Target, a PTS EIIA type-2 domain-containing protein from Sphingomonadales: MEFRDLLAPTAVALDVPATSQKAVFERAAALLADATGVSEEALCTALAERERLGTTGFGGGTAIPHGRVAGMERMAVAVVRTAQPLDWHALDGLPVDLVVALVGPEAAGADHLKCLALVSRTLRDRQLVEKMRGATQAGALWTLLAGPQRQAA

Starting design, an 81-residue minibinder: DRERERDKKLIKKILKRLKKAEILEDIVLLMAQLIAVFERIGLSFSREISSFFSGNVYTLGGKVYRLVVDSDENIQIYQLN

Co-folded model of the target and the binder:
């Protein structure tokens, strides 16, 4: 399972002027709904409900909000880079500007875990994260994650 | 010095959360955060850190999984049933 299988080219937004986690979840849900056809409201609710149970901040200004949604057929990801860093209550105390939202079927089992591990490994690459912050177009950010360079064996 | 103290506090926070974690997604996210901290500060993810997981099996939706940190410090998830 690779990022290319999860992230539609249209599911990337840069410089999003969100001032709250809710606004980020709304934008991520819109991107995911466009890519999957699943209810935007259901997607947003799933992300918000999971966040209430504890921070999804990964560290270094990144977060991986995630959730399970009825009616989904496969795992999906959206990427939101905010115009300003937001408080995500991350354990390292850093605000978040780079959000990778991960959603999937309620019954996916191991696929949720494998995708979470993949996204986490991707965000562990500090050089890649800095390139994502420097991207000037959504297509460039998409290519950093889903392009041929991510397939190196 | 100040950075070293922050890193020690962060590791302690992560380990404390891992001891309490019951949801497998939370465990995976916390494991990944711990690996990321060790990588950033130049320490290898060792057997000592792996002992917090004890190589135990985890149940999700009636299926049984094993979480393993491989030699490349990637989290591998194996379904056992």

The site spanned a target helix bearing L113, L116 and R124, nearby loops bearing T56, F58 and L91, and the charged side chains R50 and R68. The binder's second helix covered most of it, with its first helix and its strands contributing on either side. Nothing was tested in the lab: all structures and binding effects came from computation. Each candidate carried one or two swaps in the binder and was compared with the baseline, the best design up to that point.

## Candidate 1: K13→L

K13→L left the binder equally good in the prediction. In the first helix, K13 had hydrogen-bonded to the backbone of target L91, which leucine only grazed. That bond seemed dispensable, but the swap offered no gain and was not kept.

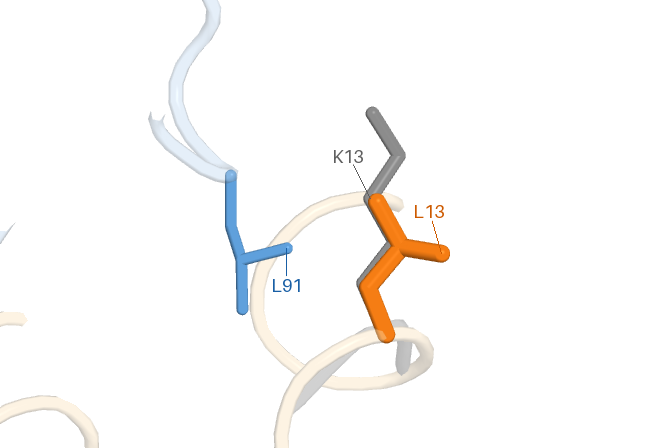
K13→L beside target L91, with the old side chain gray, the new one orange and target residues blue. In every panel, a dashed line is a polar contact in that particular model; only those that persist from model to model count as bonds in the text.

## Candidate 2: I77→V

After I77→V, computed affinity was level with the baseline. Valine, one carbon smaller, still packed against target L113 and K114 from the third strand, suggesting that the extra carbon mattered little. I77 stayed.

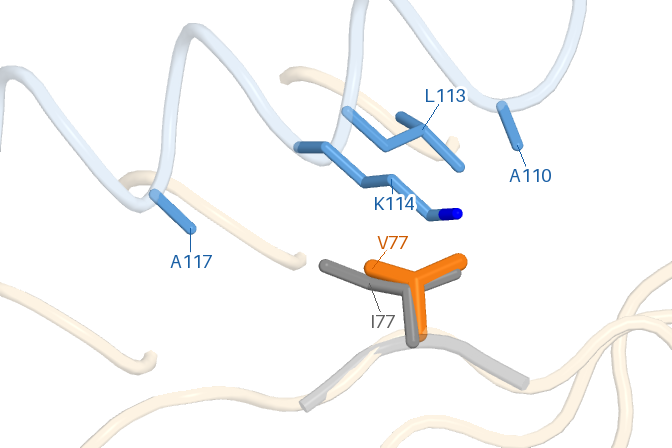
I77→V with target A110, L113, K114 and A117.

## Candidate 3: E25→P and E39→Y

With E25→P and E39→Y in place, the binder was predicted to bind more tightly. Proline, a good fit near the start of a helix, kept E25's contact with target L113 but lost those with L116 and R68, the latter a salt bridge. Tyrosine gave up E39's salt bridge to target R124 but still lay against it.

Binder Y65 gained contact with target L113, and binder N74 a hydrogen bond to target R124, while binder V28 and A32 lost some packing. Neither swap could be credited alone, and both entered the baseline.

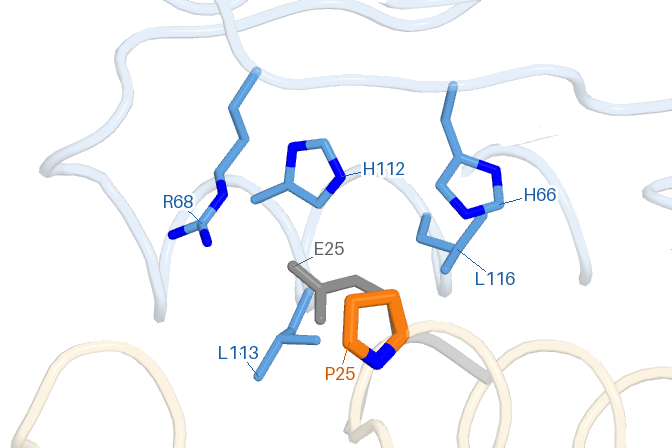
E25→P with target H66, R68, H112, L113 and L116.

## Candidate 4: A32→S and I77→V

Predicted binding went down with A32→S and I77→V. Serine, like alanine, only skimmed target F58 and S120, and valine kept isoleucine's partners, though binder L60 slipped off target L113. Valine's earlier neutrality cast suspicion on serine. Neither was kept.

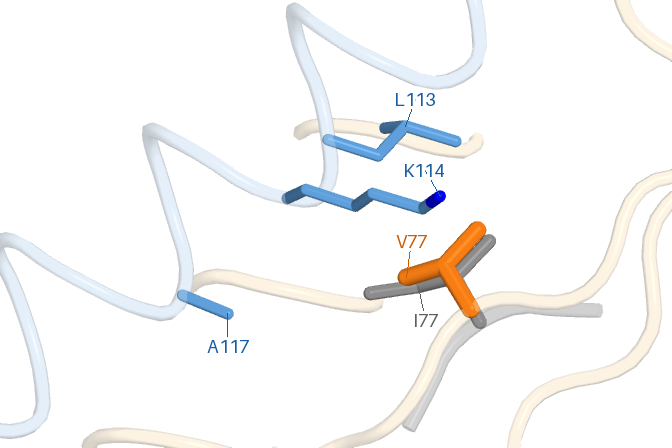
I77→V with target L113, K114 and A117.

## Candidate 5: I23→L and Q33→R

Against I23→L and Q33→R, the baseline was by far the better predicted binder. Loop residue I23 had just brushed target L53, while Q33, in the second helix, had rested on target F58. The candidate could not be placed reliably on the target, so no new contacts could explain the loss.

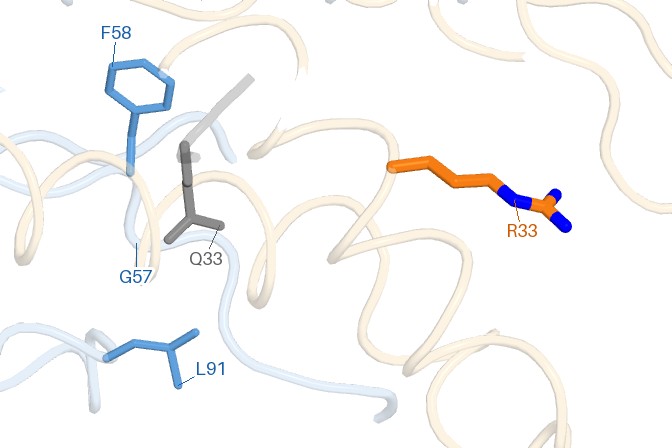
Q33→R, overlaid on the earlier pose, with target G57, F58 and L91.

## Candidate 6: Q33→S and I77→D

Q33→S and I77→D left a much weaker predicted binder, with no dependable binding arrangement. Serine may have been too short to reach target F58, and aspartate put a charge where isoleucine had met the nonpolar target L113. Either could have been responsible.

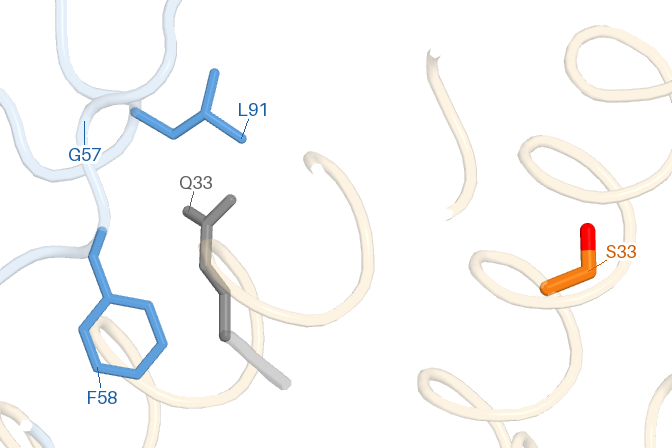
Q33→S, overlaid on the earlier pose, with target G57, F58 and L91.

## Candidate 7: P25→E and Q33→R

After P25→E and Q33→R, modelled affinity roughly equalled the baseline's. Glutamate restored the salt bridge to target R68 and the packing on L116. Arginine kept contact with target F58 and hydrogen-bonded to the backbone of T55 and G57. These added bonds brought no net gain, and the baseline stood.

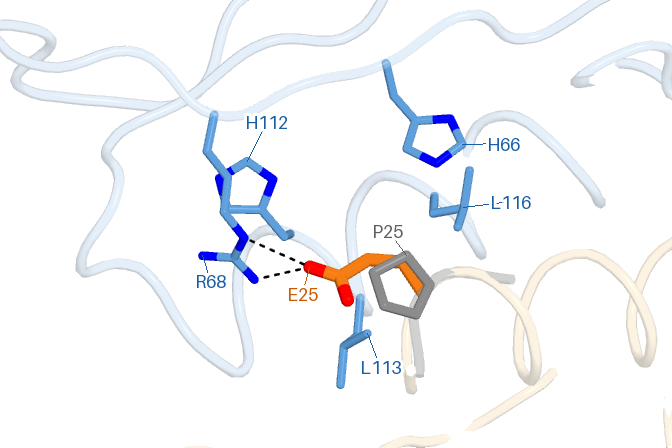
P25→E with target H66, R68, H112, L113 and L116.

## Candidate 8: Q33→R

With Q33→R alone, the binder was expected to bind far more loosely. Glutamine's contact with target F58 gave way to an uncertain placement of the whole binder. Only position 25 differed from candidate 7, so R33 was tolerated with E25 but not with P25. Perhaps the glutamate offset the added positive charge near an arginine-rich site.

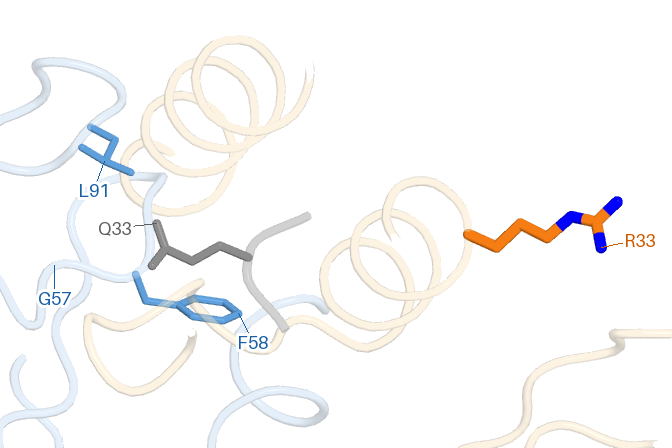
Q33→R, overlaid on the earlier pose, with target G57, F58 and L91.

## Candidate 9: L24→V

Predicted binding stayed put with L24→V. Valine still met target L113 from the start of the second helix, and binder Y65 added contact with target G109. A smaller nonpolar side chain apparently sufficed, but L24 was retained.

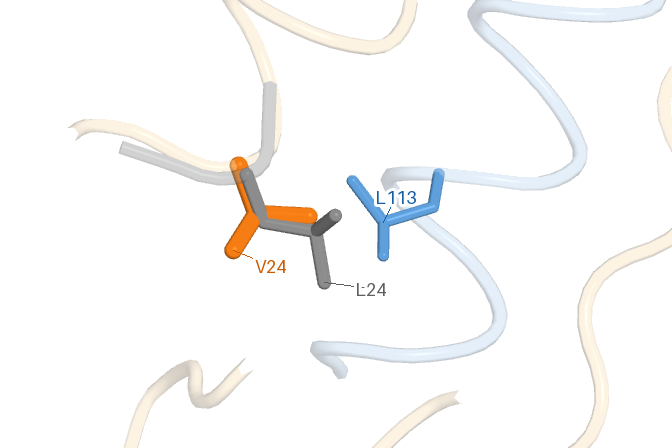
L24→V beside target L113.

## Candidate 10: A32→S

Against A32→S, the baseline remained the better computed binder. Alanine had lain only lightly against target F58 and S120, whereas serine hydrogen-bonded to S120. The bond may not have repaid the cost of shielding a hydroxyl from water, and serine also favors helices less. This drop supported the suspicion from candidate 4.

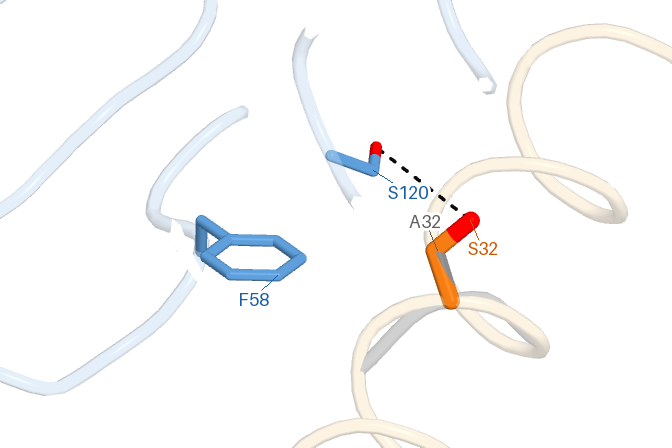
A32→S with target F58 and S120.

## Candidate 11: L60→M

L60→M left the binder stronger in the prediction. From the first strand, methionine packed against target G109 and L113 just as leucine had, and binder I23 gained contact with target R50. The longer, more flexible side chain may have fitted the surface better, though its unchanged partners did not show this. M60 joined the baseline.

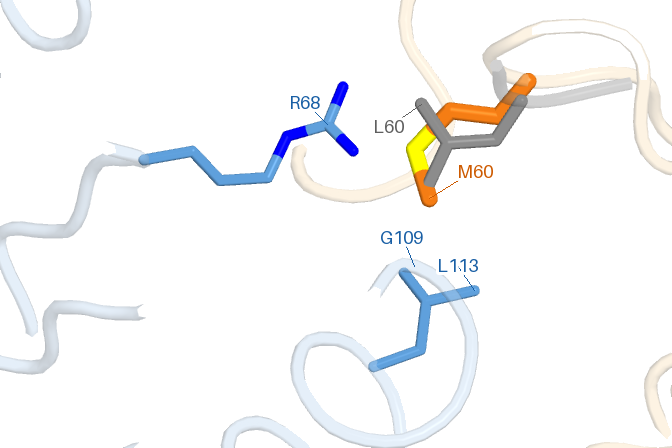
L60→M with target R68, G109 and L113.

## Candidate 12: P25→R and L30→M

After P25→R and L30→M, computed affinity fell far below the baseline, and the binder's position became uncertain. P25 had packed against target L113, while L30 had scarcely reached target L91. Arginine may have been repelled by target R68, once E25's partner, but its effect was not isolated.

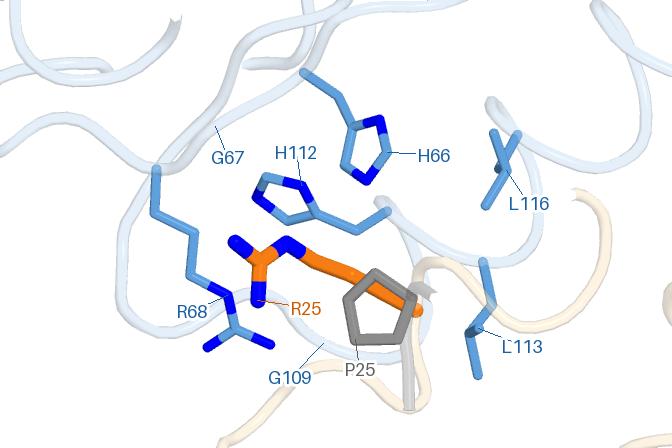
P25→R with target H66, R68, H112, L113 and L116.

## Candidate 13: Q33→E and Y65→H

Carrying Q33→E and Y65→H, the binder was predicted to bind more loosely. In this baseline Q33 hydrogen-bonded to the backbone of target G57. Glutamate, lacking the amide donor, lost that bond but stayed on F58. The smaller histidine, in the second strand, kept target L113 but lost A110. Extra packing along the second helix apparently did not compensate.

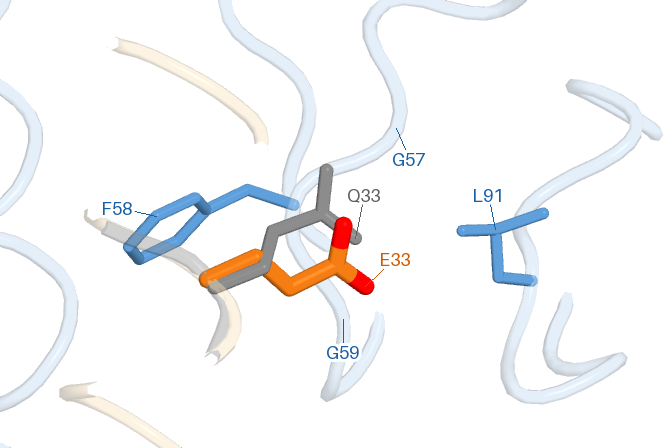
Q33→E with target G57, F58, G59 and L91.

## Candidate 14: L24→R and Q33→Y

Modelled binding dropped steeply with L24→R and Q33→Y, and no trustworthy complex emerged. Arginine brought charge to a nonpolar contact with target L113, and tyrosine replaced the amide bonded to target G57 with a bulky ring. Both were plausible causes.

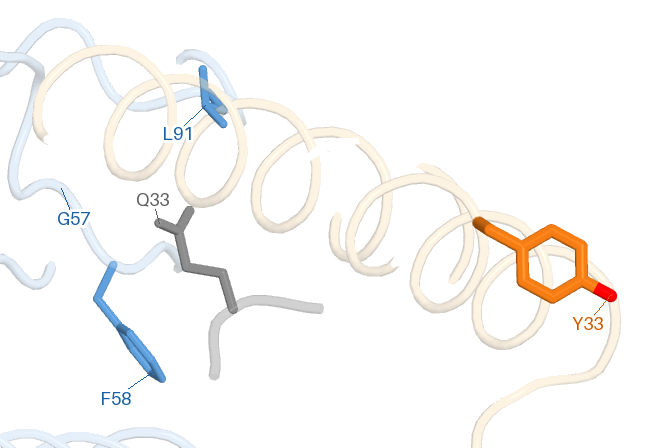
Q33→Y, overlaid on the earlier pose, with target G57, F58 and L91.

## Candidate 15: Q33→Y and I77→W

The baseline was predicted to far outperform Q33→Y with I77→W. This candidate also lacked a reliable placement. Large rings may have crowded the spots where glutamine had met target G57 and F58 and isoleucine had met L113 and K114. Tyrosine was suspect after two such losses, but was never tried alone.

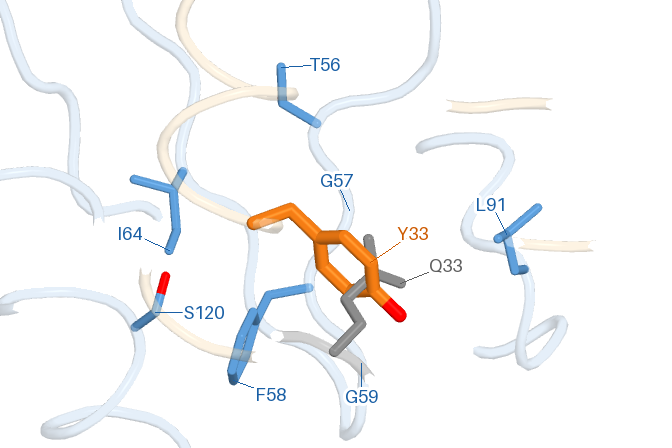
Q33→Y, overlaid on the earlier pose, with target T56, G57, F58, I64 and L91.

## Candidate 16: Y65→R and I77→L

Y65→R and I77→L left a far weaker computed binder. Tyrosine had covered target A110 and L113, whereas arginine hardly reached A110. Leucine kept target L113 but lost K114. Binder I23, L29 and Q33 also lost contacts, suggesting that changes in the strands had unsettled the wider interface.

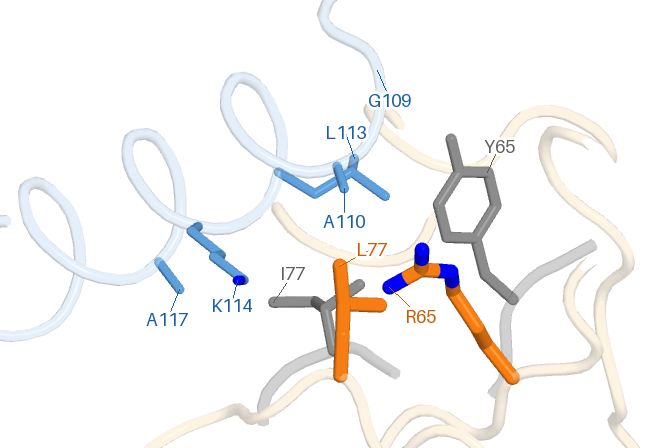
Y65→R and I77→L with target G109, A110, L113, K114 and A117.

## Candidate 17: A32→R and I75→W

After A32→R and I75→W, predicted affinity showed a large loss. Arginine packed against target S120, which alanine had only skimmed, but came close to the positive charges of target R121 and R124. In the third strand, tryptophan lost I75's faint contact with target A117 and found no steady partner. Repulsion was a likely contributor, though the swaps were not separated.

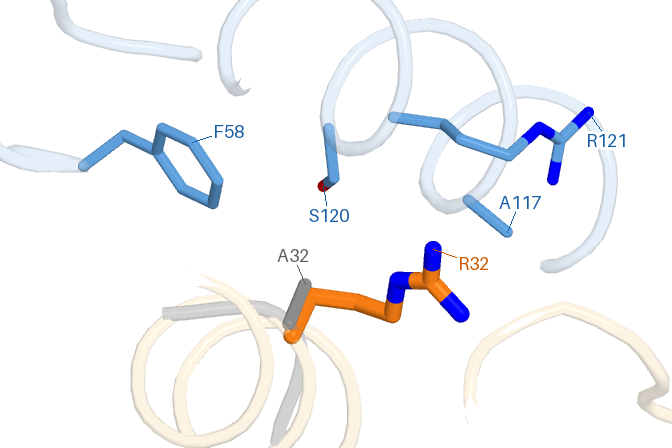
A32→R with target F58, A117, S120 and R121.

## Candidate 18: L29→R and I77→M

With L29→R and I77→M, the binder was expected to bind much more loosely, and its placement was unresolved. L29 had nestled against target T56, I64 and L116, a largely nonpolar patch ill suited to a charge. Methionine also altered the side chain facing target L113 and K114, so blame could not be assigned.

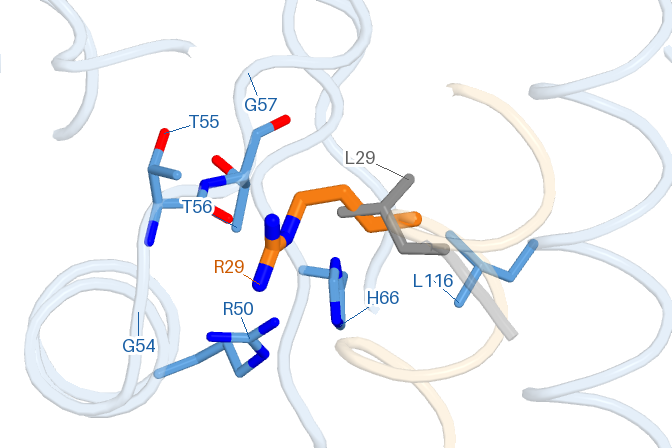
L29→R, overlaid on the earlier pose, with target R50, T56, G57, H66 and L116.

## Candidate 19: K13→F and P25→V

Computed binding went down with K13→F and P25→V. Phenylalanine lost the backbone bond to target L91, and valine traded target L113 for H66 and H112. Binder L29 lost target T56 and I64, and binder I23 lost target R50. Since candidate 1 had shed the L91 bond harmlessly, a shift of the second helix seemed the likelier cause.

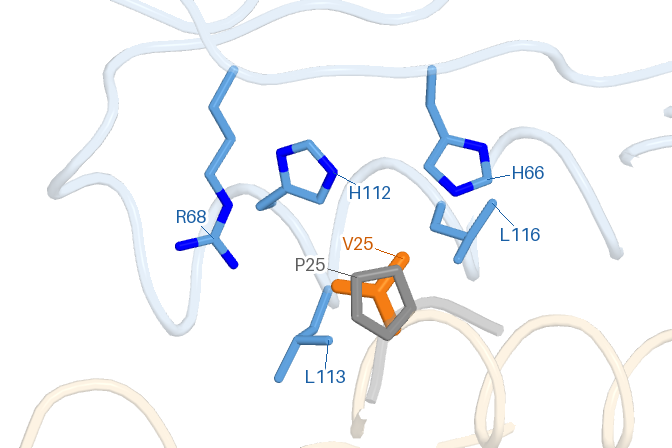
P25→V with target H66, R68, H112, L113 and L116.

## What the predictions favored

The best design was candidate 11, carrying E25→P, E39→Y and L60→M. It was predicted to bind far better than the starting design, with a confidently modelled interface.

Final sequence: DRERERDKKLIKKILKRLKKAEILPDIVLLMAQLIAVFYRIGLSFSREISSFFSGNVYTMGGKVYRLVVDSDENIQIYQLN

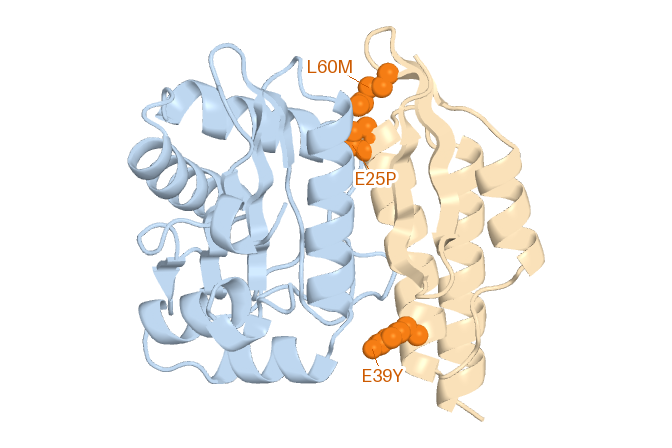
The final complex, with the target pale blue, the binder pale orange and the side chains that differ from the start as orange spheres.

The predictions favored nonpolar cover around target L113, supplied by binder L24, P25, M60, Y65 and I77. Valine was tolerated at 24 and 77, and methionine beat leucine at 60. Along the second helix, binder V28 and L29 covered target L116, and alanine did better than serine at 32.

Polar contacts flanked this core. Binder D26 paired with target R50, and binder Q33 rested on target F58 while bonding to the G57 backbone; no candidate replacing Q33 improved on its baseline. Target R124 was held by binder Y39, the N74 side chain and the backbones of D72 and E73.

The models argued against adding positive charge near the target's arginines or putting charge into the nonpolar core, and against bulky rings at binder positions 33, 75 and 77, though most of that evidence came from paired swaps. Overall they favored snug packing around target L113 and L116, with a small side chain at 32 and glutamine at 33, over simply adding hydrogen bonds or salt bridges.